# Mutating a nanobody against a pyridoxamine 5'-phosphate oxidase family protein

The target is a pyridoxamine 5'-phosphate oxidase family protein from a Chloroflexota bacterium.

Target sequence: MIDWTEELLTQIEAFSRVALSYPGIDGYPVVLPLPLAFDRDKRCFTLPIPHQRPVPASMEQVSLTLLRYDEQMKGERYLLLYGHMTETGKDWTFTPSHVVLRQWRRRA

Starting nanobody, numbered sequentially rather than by an antibody scheme: QVQLQESGGGLVQAGGSLRLSCAASERLSSFILVGWFRQAPGREREFLAQIFGGDAGTYYAESVKDRTTISRDNAKNTVYLEMNNLNADDTGIYFCAALAPPPGRPGEPPDYWGQGTQVTVSS

Backbone model:
Amino acid sequence: MIDWTEELLTQIEAFSRVALSYPGIDGYPVVLPLPLAFDRDKRCFTLPIPHQRPVPASMEQVSLTLLRYDEQMKGERYLLLYGHMTETGKDWTFTPSHVVLRQWRRRA
Amino acid sequence: QVQLQESGGGLVQAGGSLRLSCAASERLSSFILVGWFRQAPGREREFLAQIFGGDAGTYYAESVKDRTTISRDNAKNTVYLEMNNLNADDTGIYFCAALAPPPGRPGEPPDYWGQGTQVTVSS
């Protein structure tokens, strides 16, 4: 369950690029870059679907990765969202169920 | 699972160029992105450039963007970093890293790193 704090909502809105990932029918993930289109009140994302996208094997276990760069260039922070997508008219909607804030790790 | 191997490092003269390769064990289009970093002794790791798996969009650190190019060859599962006009400050270990979507469940970190390749710039 996501704790939808004001801090989290503000963090999401600070990201500029997203990558949608879903299972492909060939057994590999499909990754589609999309603009950020977050609805703060509904807690969901609009996915402007390209006409010729690979067919999803599942609408469950979908991820959305939000990307930006650290101002000090010490690392790249990203927000990783897990959830599902549904078709709503001509668009798709991503509904997150889990969120993880990550930073590129230092090499071990 | 995911394995990345850098190559192309070595000794380079000041004013010269480098071209590094990062060979991936999986298709590049299945990664969210692949990026290049470097680390000099006693310093924190520095982001250089990244390329997206899907549309090949790129992003560069401001400090190097005027002399750096990231590119890829999907048939070879390989990402490249070219950097020109090298100087002593470019000496360090260069790493490629990939951000991949996890296999349908939360919890595991999606970032994978190569072992690095040494670049040494001499005058």

All structures and binding effects described here are computed, not measured.

## R to F at position 27, E to M at 108, P to W at 109 and 110

Binder R27 forms a salt bridge with target D26, and binder P109 rests on target R102; E108 and P110 lack steady partners. Do these mutations make a better binder?

No, a far worse one is predicted, with no reliable pose. Lost charge pairing or tryptophan bulk may be responsible. The starting design remains the parent.

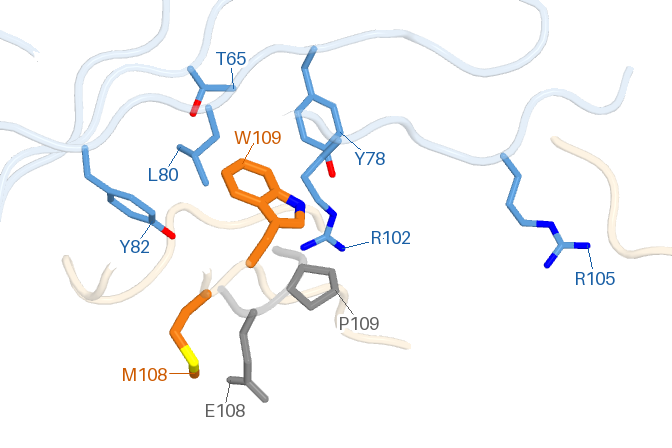
Mutations P109W and E108M near target L80, R102 and R105, with old side chains gray, new ones orange and target residues blue. These views use one predicted model apiece and draw its polar contacts as dashes; the discussion ignores those that don't recur across predictions.

## F to Y at position 52, P to L at 102, P to Y at 109, D to Y at 111

In order, these binder residues touch target R17 and L67; L80 and Y82; R102; and W104 and R105. What is the predicted effect on binding?

Strongly negative, and no convincing pose emerges. Larger side chains may crowd CDR3.

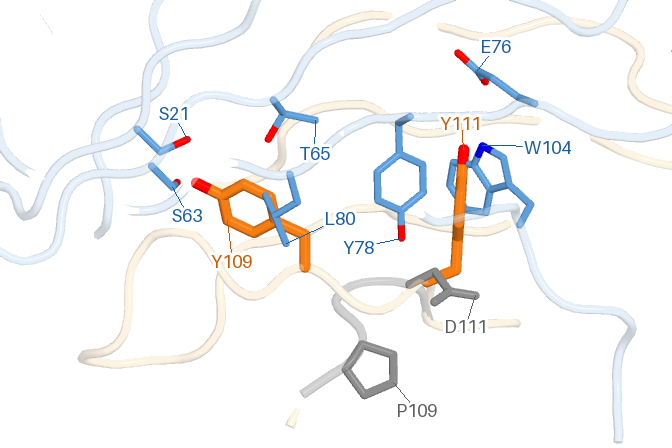
P109Y and D111Y, overlaid on the parent's pose, near target Y78, L80 and W104.

## F to V at position 52, P to K at 101, G to N at 104, D to V at 111

Besides binder F52 and D111, this changes P101, lying against target S21 and P29, and G104, grazing target Q61. Is the mutant a stronger or weaker candidate?

Much weaker, the prediction suggests, with no dependable pose. Valine may underfill the space that binder F52 occupies.

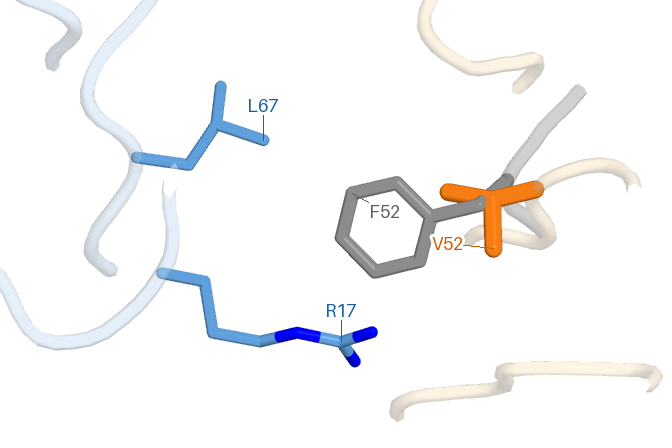
F52V beside target R17 and L67.

## F to L at position 31, L to T at 33, D to Y at 55, P to F at 109

Binder F31 brushes target V31, while L33 meets target L67 and W104, D55 target P33, and P109 target R102. Is predicted binding diminished?

Yes, greatly, and the placement is uncertain. Polarity at 33 or bulk at 109 could contribute.

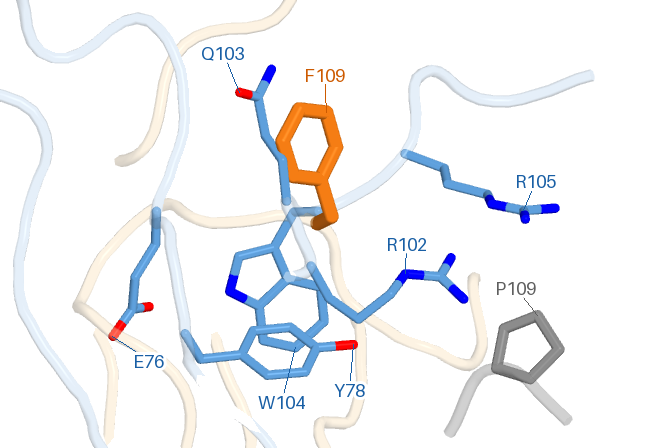
P109F, overlaid on the parent's pose, near target Y78, R102 and W104.

## R to P at position 27, F to Q at 31, D to R at 55, G to Y at 107

Binder R27 pairs with target D26, binder D55 touches target P33, and binder F31 and G107 skim target V31 and Y82. Does this set help, hurt or neither?

It hurts predicted binding badly, leaving no trustworthy pose. Proline cannot keep the salt bridge and may distort CDR1.

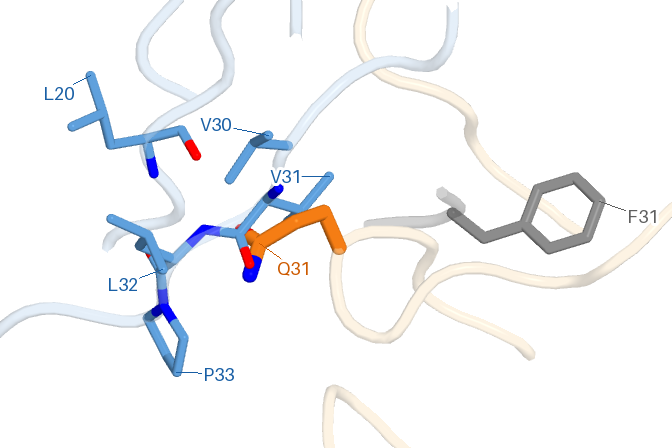
F31Q, overlaid on the parent's pose, near target V31 and P33.

## S to D at position 29, G to L at 107

Binder S29 only grazes target P29 and V31, as G107 does target Y82. Does this pair improve the binder?

No, it is predicted to be far worse, without a settled pose. Such faint original contacts do not explain the loss.

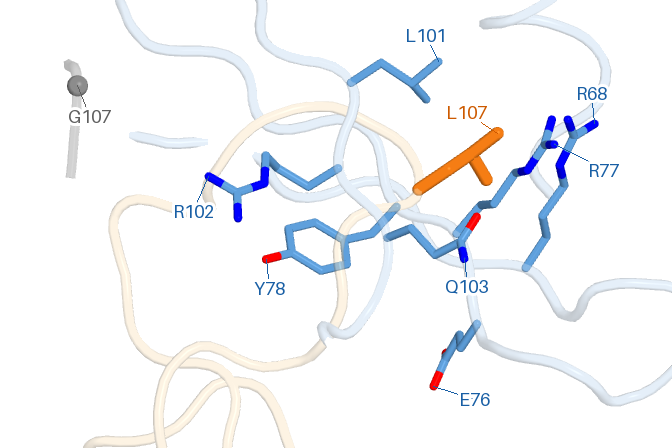
G107L, overlaid on the parent's pose, near target E76, Y78 and R102.

## R to I at position 27, L to V at 99, G to S at 104, P to D at 109

Binder L99 nestles against target Y78 and W104; the other three meet target D26, Q61 (faintly) and R102. What is the computed effect on binding?

Very negative, with the pose unresolved. Losing the salt bridge and shortening the leucine are both plausible causes.

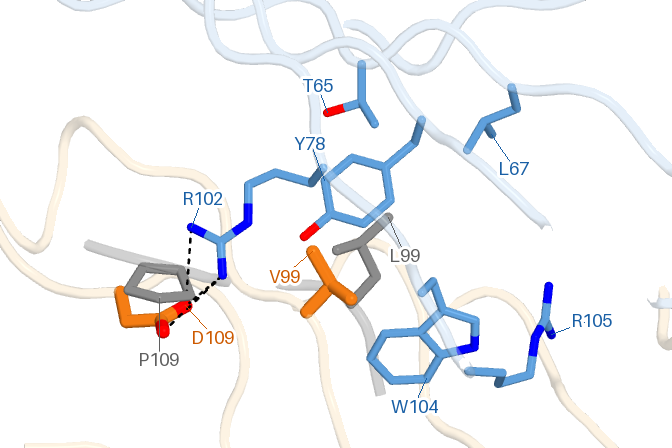
L99V and P109D near target Y78, R102 and W104.

## S to N at position 30, F to S at 31, L to N at 33, L to K at 99

Binder S30 hydrogen-bonds to the backbone of target P29, F31 skims target V31, and both leucines touch target W104. Is this candidate stronger or weaker?

Far weaker, as modelled, with no credible pose. Polar replacements probably suit the hydrophobic patch around target W104 poorly.

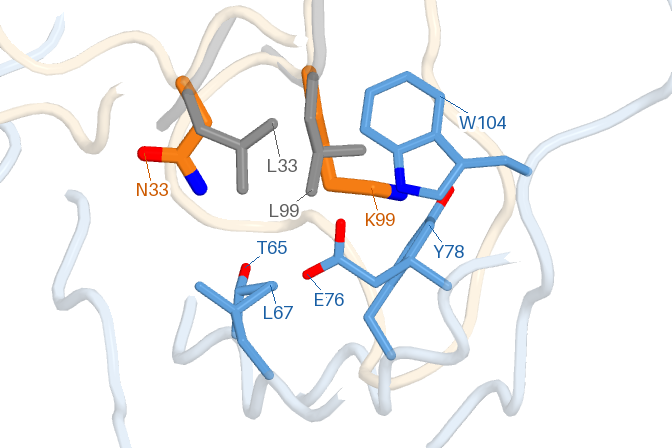
L33N and L99K, overlaid on the parent's pose, near target L67, Y78 and W104.

## L to I at position 33, D to G at 55, G to R at 104, G to F at 107

Binder L33 contacts target L67 and W104, D55 contacts target P33, and the glycines brush target Q61 and Y82. Is binding expected to diminish?

Yes. Binder I33 keeps both partners, but G55 and F107 have no steady ones, and R104 merely grazes target Y82. Binder P106 loses its packing and R45 its hydrogen bond to target W104, which may explain the decline.

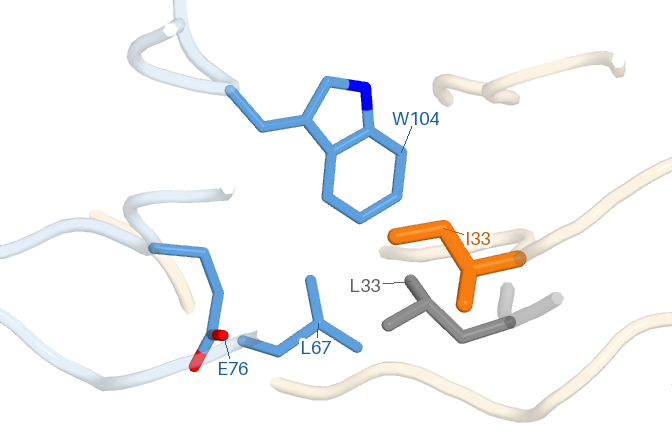
L33I beside target L67, E76 and W104.

## L to V at position 99, G to A at 104

Binder L99 lies against target Y78 and W104, while G104 hardly reaches target Q61. Are these mutations helpful, harmful or neutral?

Harmful to predicted binding, and the pose is doubtful. Valine may be too short for the aromatic rings, though alanine could also constrain the loop.

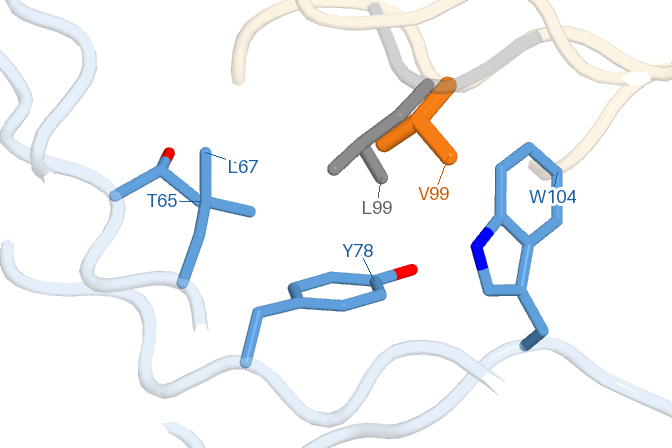
L99V near target Y78 and W104.

## P to V at position 109, P to D at 110

In the parent, still the starting design, P109 touches target R102 and P110 has no steady partner. Does replacing both make a better binder?

Yes, by prediction, and this mutant becomes the parent. Binder V109 packs against target L80, and its backbone hydrogen-bonds to target R102. Binder D110 forms salt bridges with target R102 and R105. Complementary charge and a freer backbone probably both contribute.

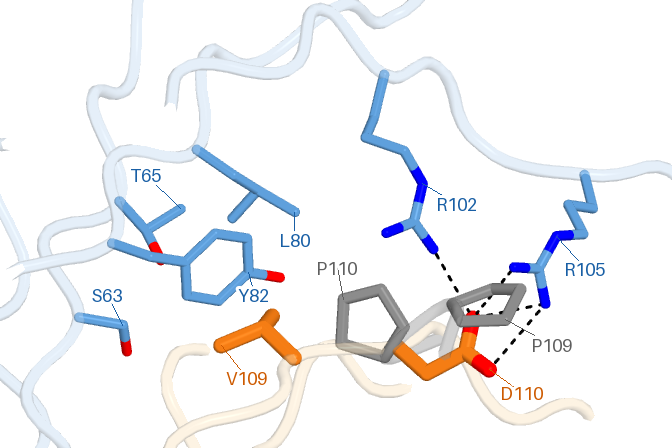
P109V and P110D near target L80, R102 and R105.

## S to T at position 30, Q to K at 50, P to G at 106, D to G at 110

Binder S30 hydrogen-bonds to target P29, Q50 grazes target M73, P106 touches target P23 and P29, and D110 pairs with both target arginines. What is the modelled effect on binding?

Negative, so the parent stays. Binder K50 now rests on target M73, but T30 loses the hydrogen bond, G106 the packing and G110 the salt bridges. These losses likely outweigh the gain.

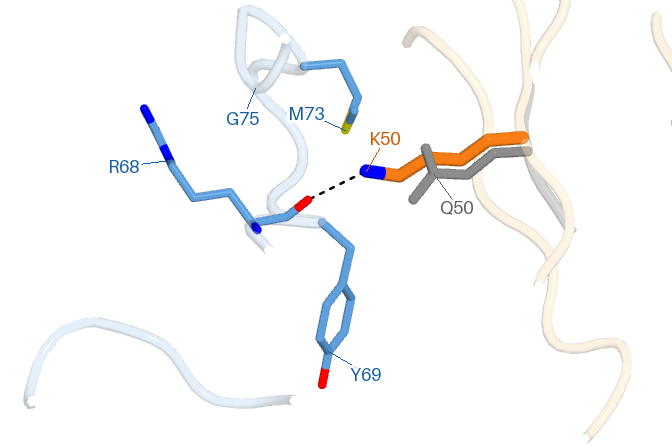
Q50K near target Y69 and M73.

## R to P at position 27, A to Q at 98

Binder R27 engages target D26 and Y28, while A98 just reaches target W104. Would this candidate be stronger or weaker?

Much weaker in the prediction, with no clear pose. Removing the arginine is again a suspect, although glutamine may also fit poorly.

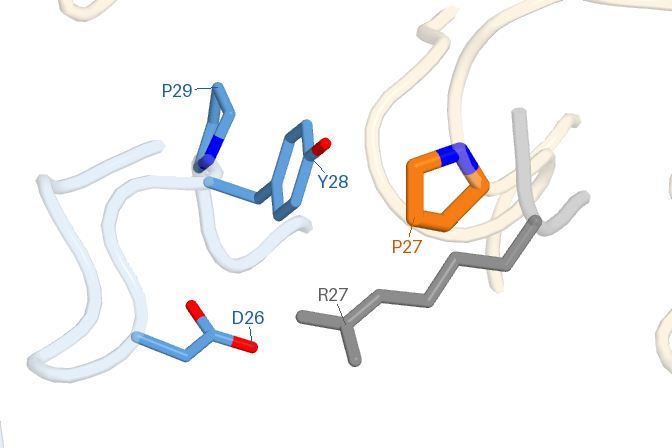
R27P beside target D26, Y28 and P29.

## F to I at position 31, G to S at 54, P to G at 106, G to L at 107

Binder P106 sits on target P23 and P29. The others, in order, lightly touch target V31; P33; and Q61, S63 and Y82. Is predicted binding diminished?

No, it is enhanced, and all four mutations carry forward. Binder S54 and A56 meet target P33, and binder L107 meets target Q61 and V62. Binder I31 stays peripheral, G106 has no steady contact, and D55 loses its contacts, including a salt bridge to target R17. Glycine at 106 may help the loop accommodate L107, which earlier appeared in a much poorer mutant.

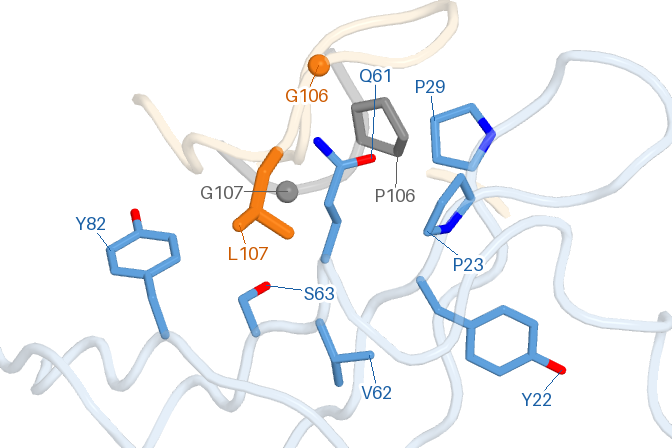
G107L and P106G near target P23, P29, Q61 and V62.

## S to D at position 29, L to V at 33, D to G at 55, P to D at 102

Binder L33 contacts target L67 and W104, binder S29 and P102 skim target V31 and P29, and D55 lacks a steady partner. Does this set help, hurt or neither?

It helps predicted binding and gives the new parent. Binder V33 keeps target W104, while the other new residues touch little or nothing. Binder P103 gains target P29, and L107 trades target Q61 for Y22 and P23, suggesting an indirect benefit through CDR3 repositioning.

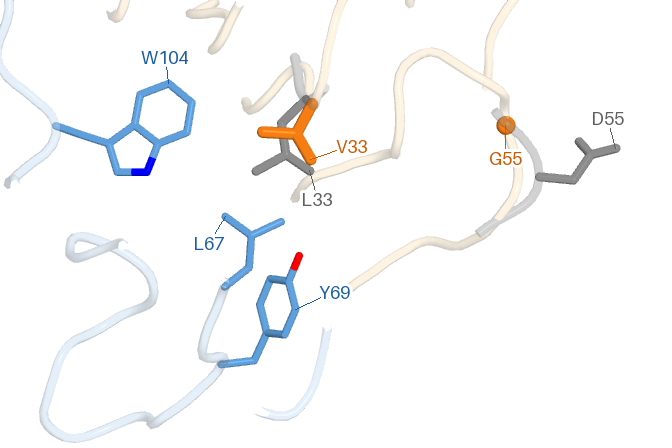
L33V and D55G with target L67, Y69 and W104.

## V to L at position 33, F to G at 52, G to S at 57, P to Q at 101

Binder V33 touches target W104; F52 covers target R17, P33 and L67; G57's backbone hydrogen-bonds to target R17; and P101 meets target P29 and V31. Is this mutant a better binder?

No, it is computed to be far worse. Binder L33 regains target L67 and Q101 hydrogen-bonds to target S21, but G52 loses its packing, S57 loses the hydrogen bond, and the pose shifts. The missing aromatic ring is a likely cause.

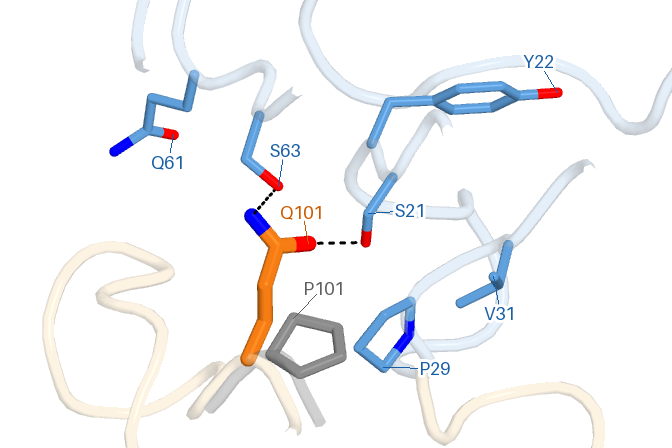
P101Q near target S21, P29 and V31.

## What this target wants from a binder

The best design, predicted to bind far better than the start, carries D29, I31, V33, S54, G55, D102, G106, L107, V109 and D110.

Its sequence: QVQLQESGGGLVQAGGSLRLSCAASERLDSIIVVGWFRQAPGREREFLAQIFGSGAGTYYAESVKDRTTISRDNAKNTVYLEMNNLNADDTGIYFCAALAPDPGRGLEVDDYWGQGTQVTVSS

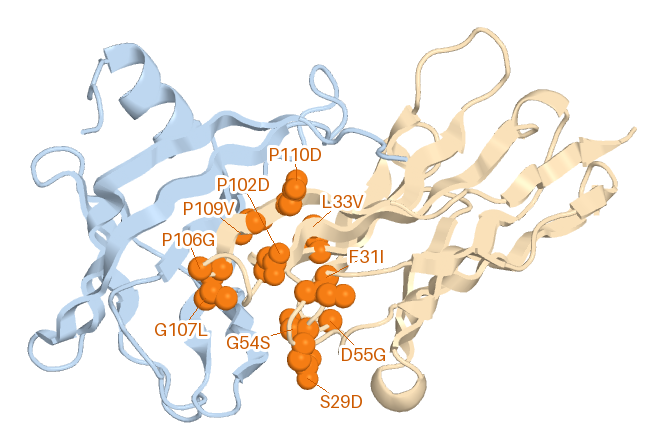
The final complex, with the target pale blue, the binder pale orange and mutated side chains as orange spheres.

No mutation is tested alone, so each preference is an inference. The predictions favor a hydrophobic cradle for target W104, built from binder V33, F37, A97, L99 and W113. They also favor complementary charges: binder R27, R45 and D110 opposite target D26, E76 and R102, respectively.

Elsewhere, they favor phenylalanine at 52, with small neighbors against target P33. In CDR3, they favor glycine at 106, leucine at 107 against target Y22, P23 and P29, and valine at 109 against target L80.

The changes to avoid are those seen only in mutants with poorer predictions: replacing binder R27, F52, L99 or D111, putting a polar residue at 33, or putting an aromatic one at 109.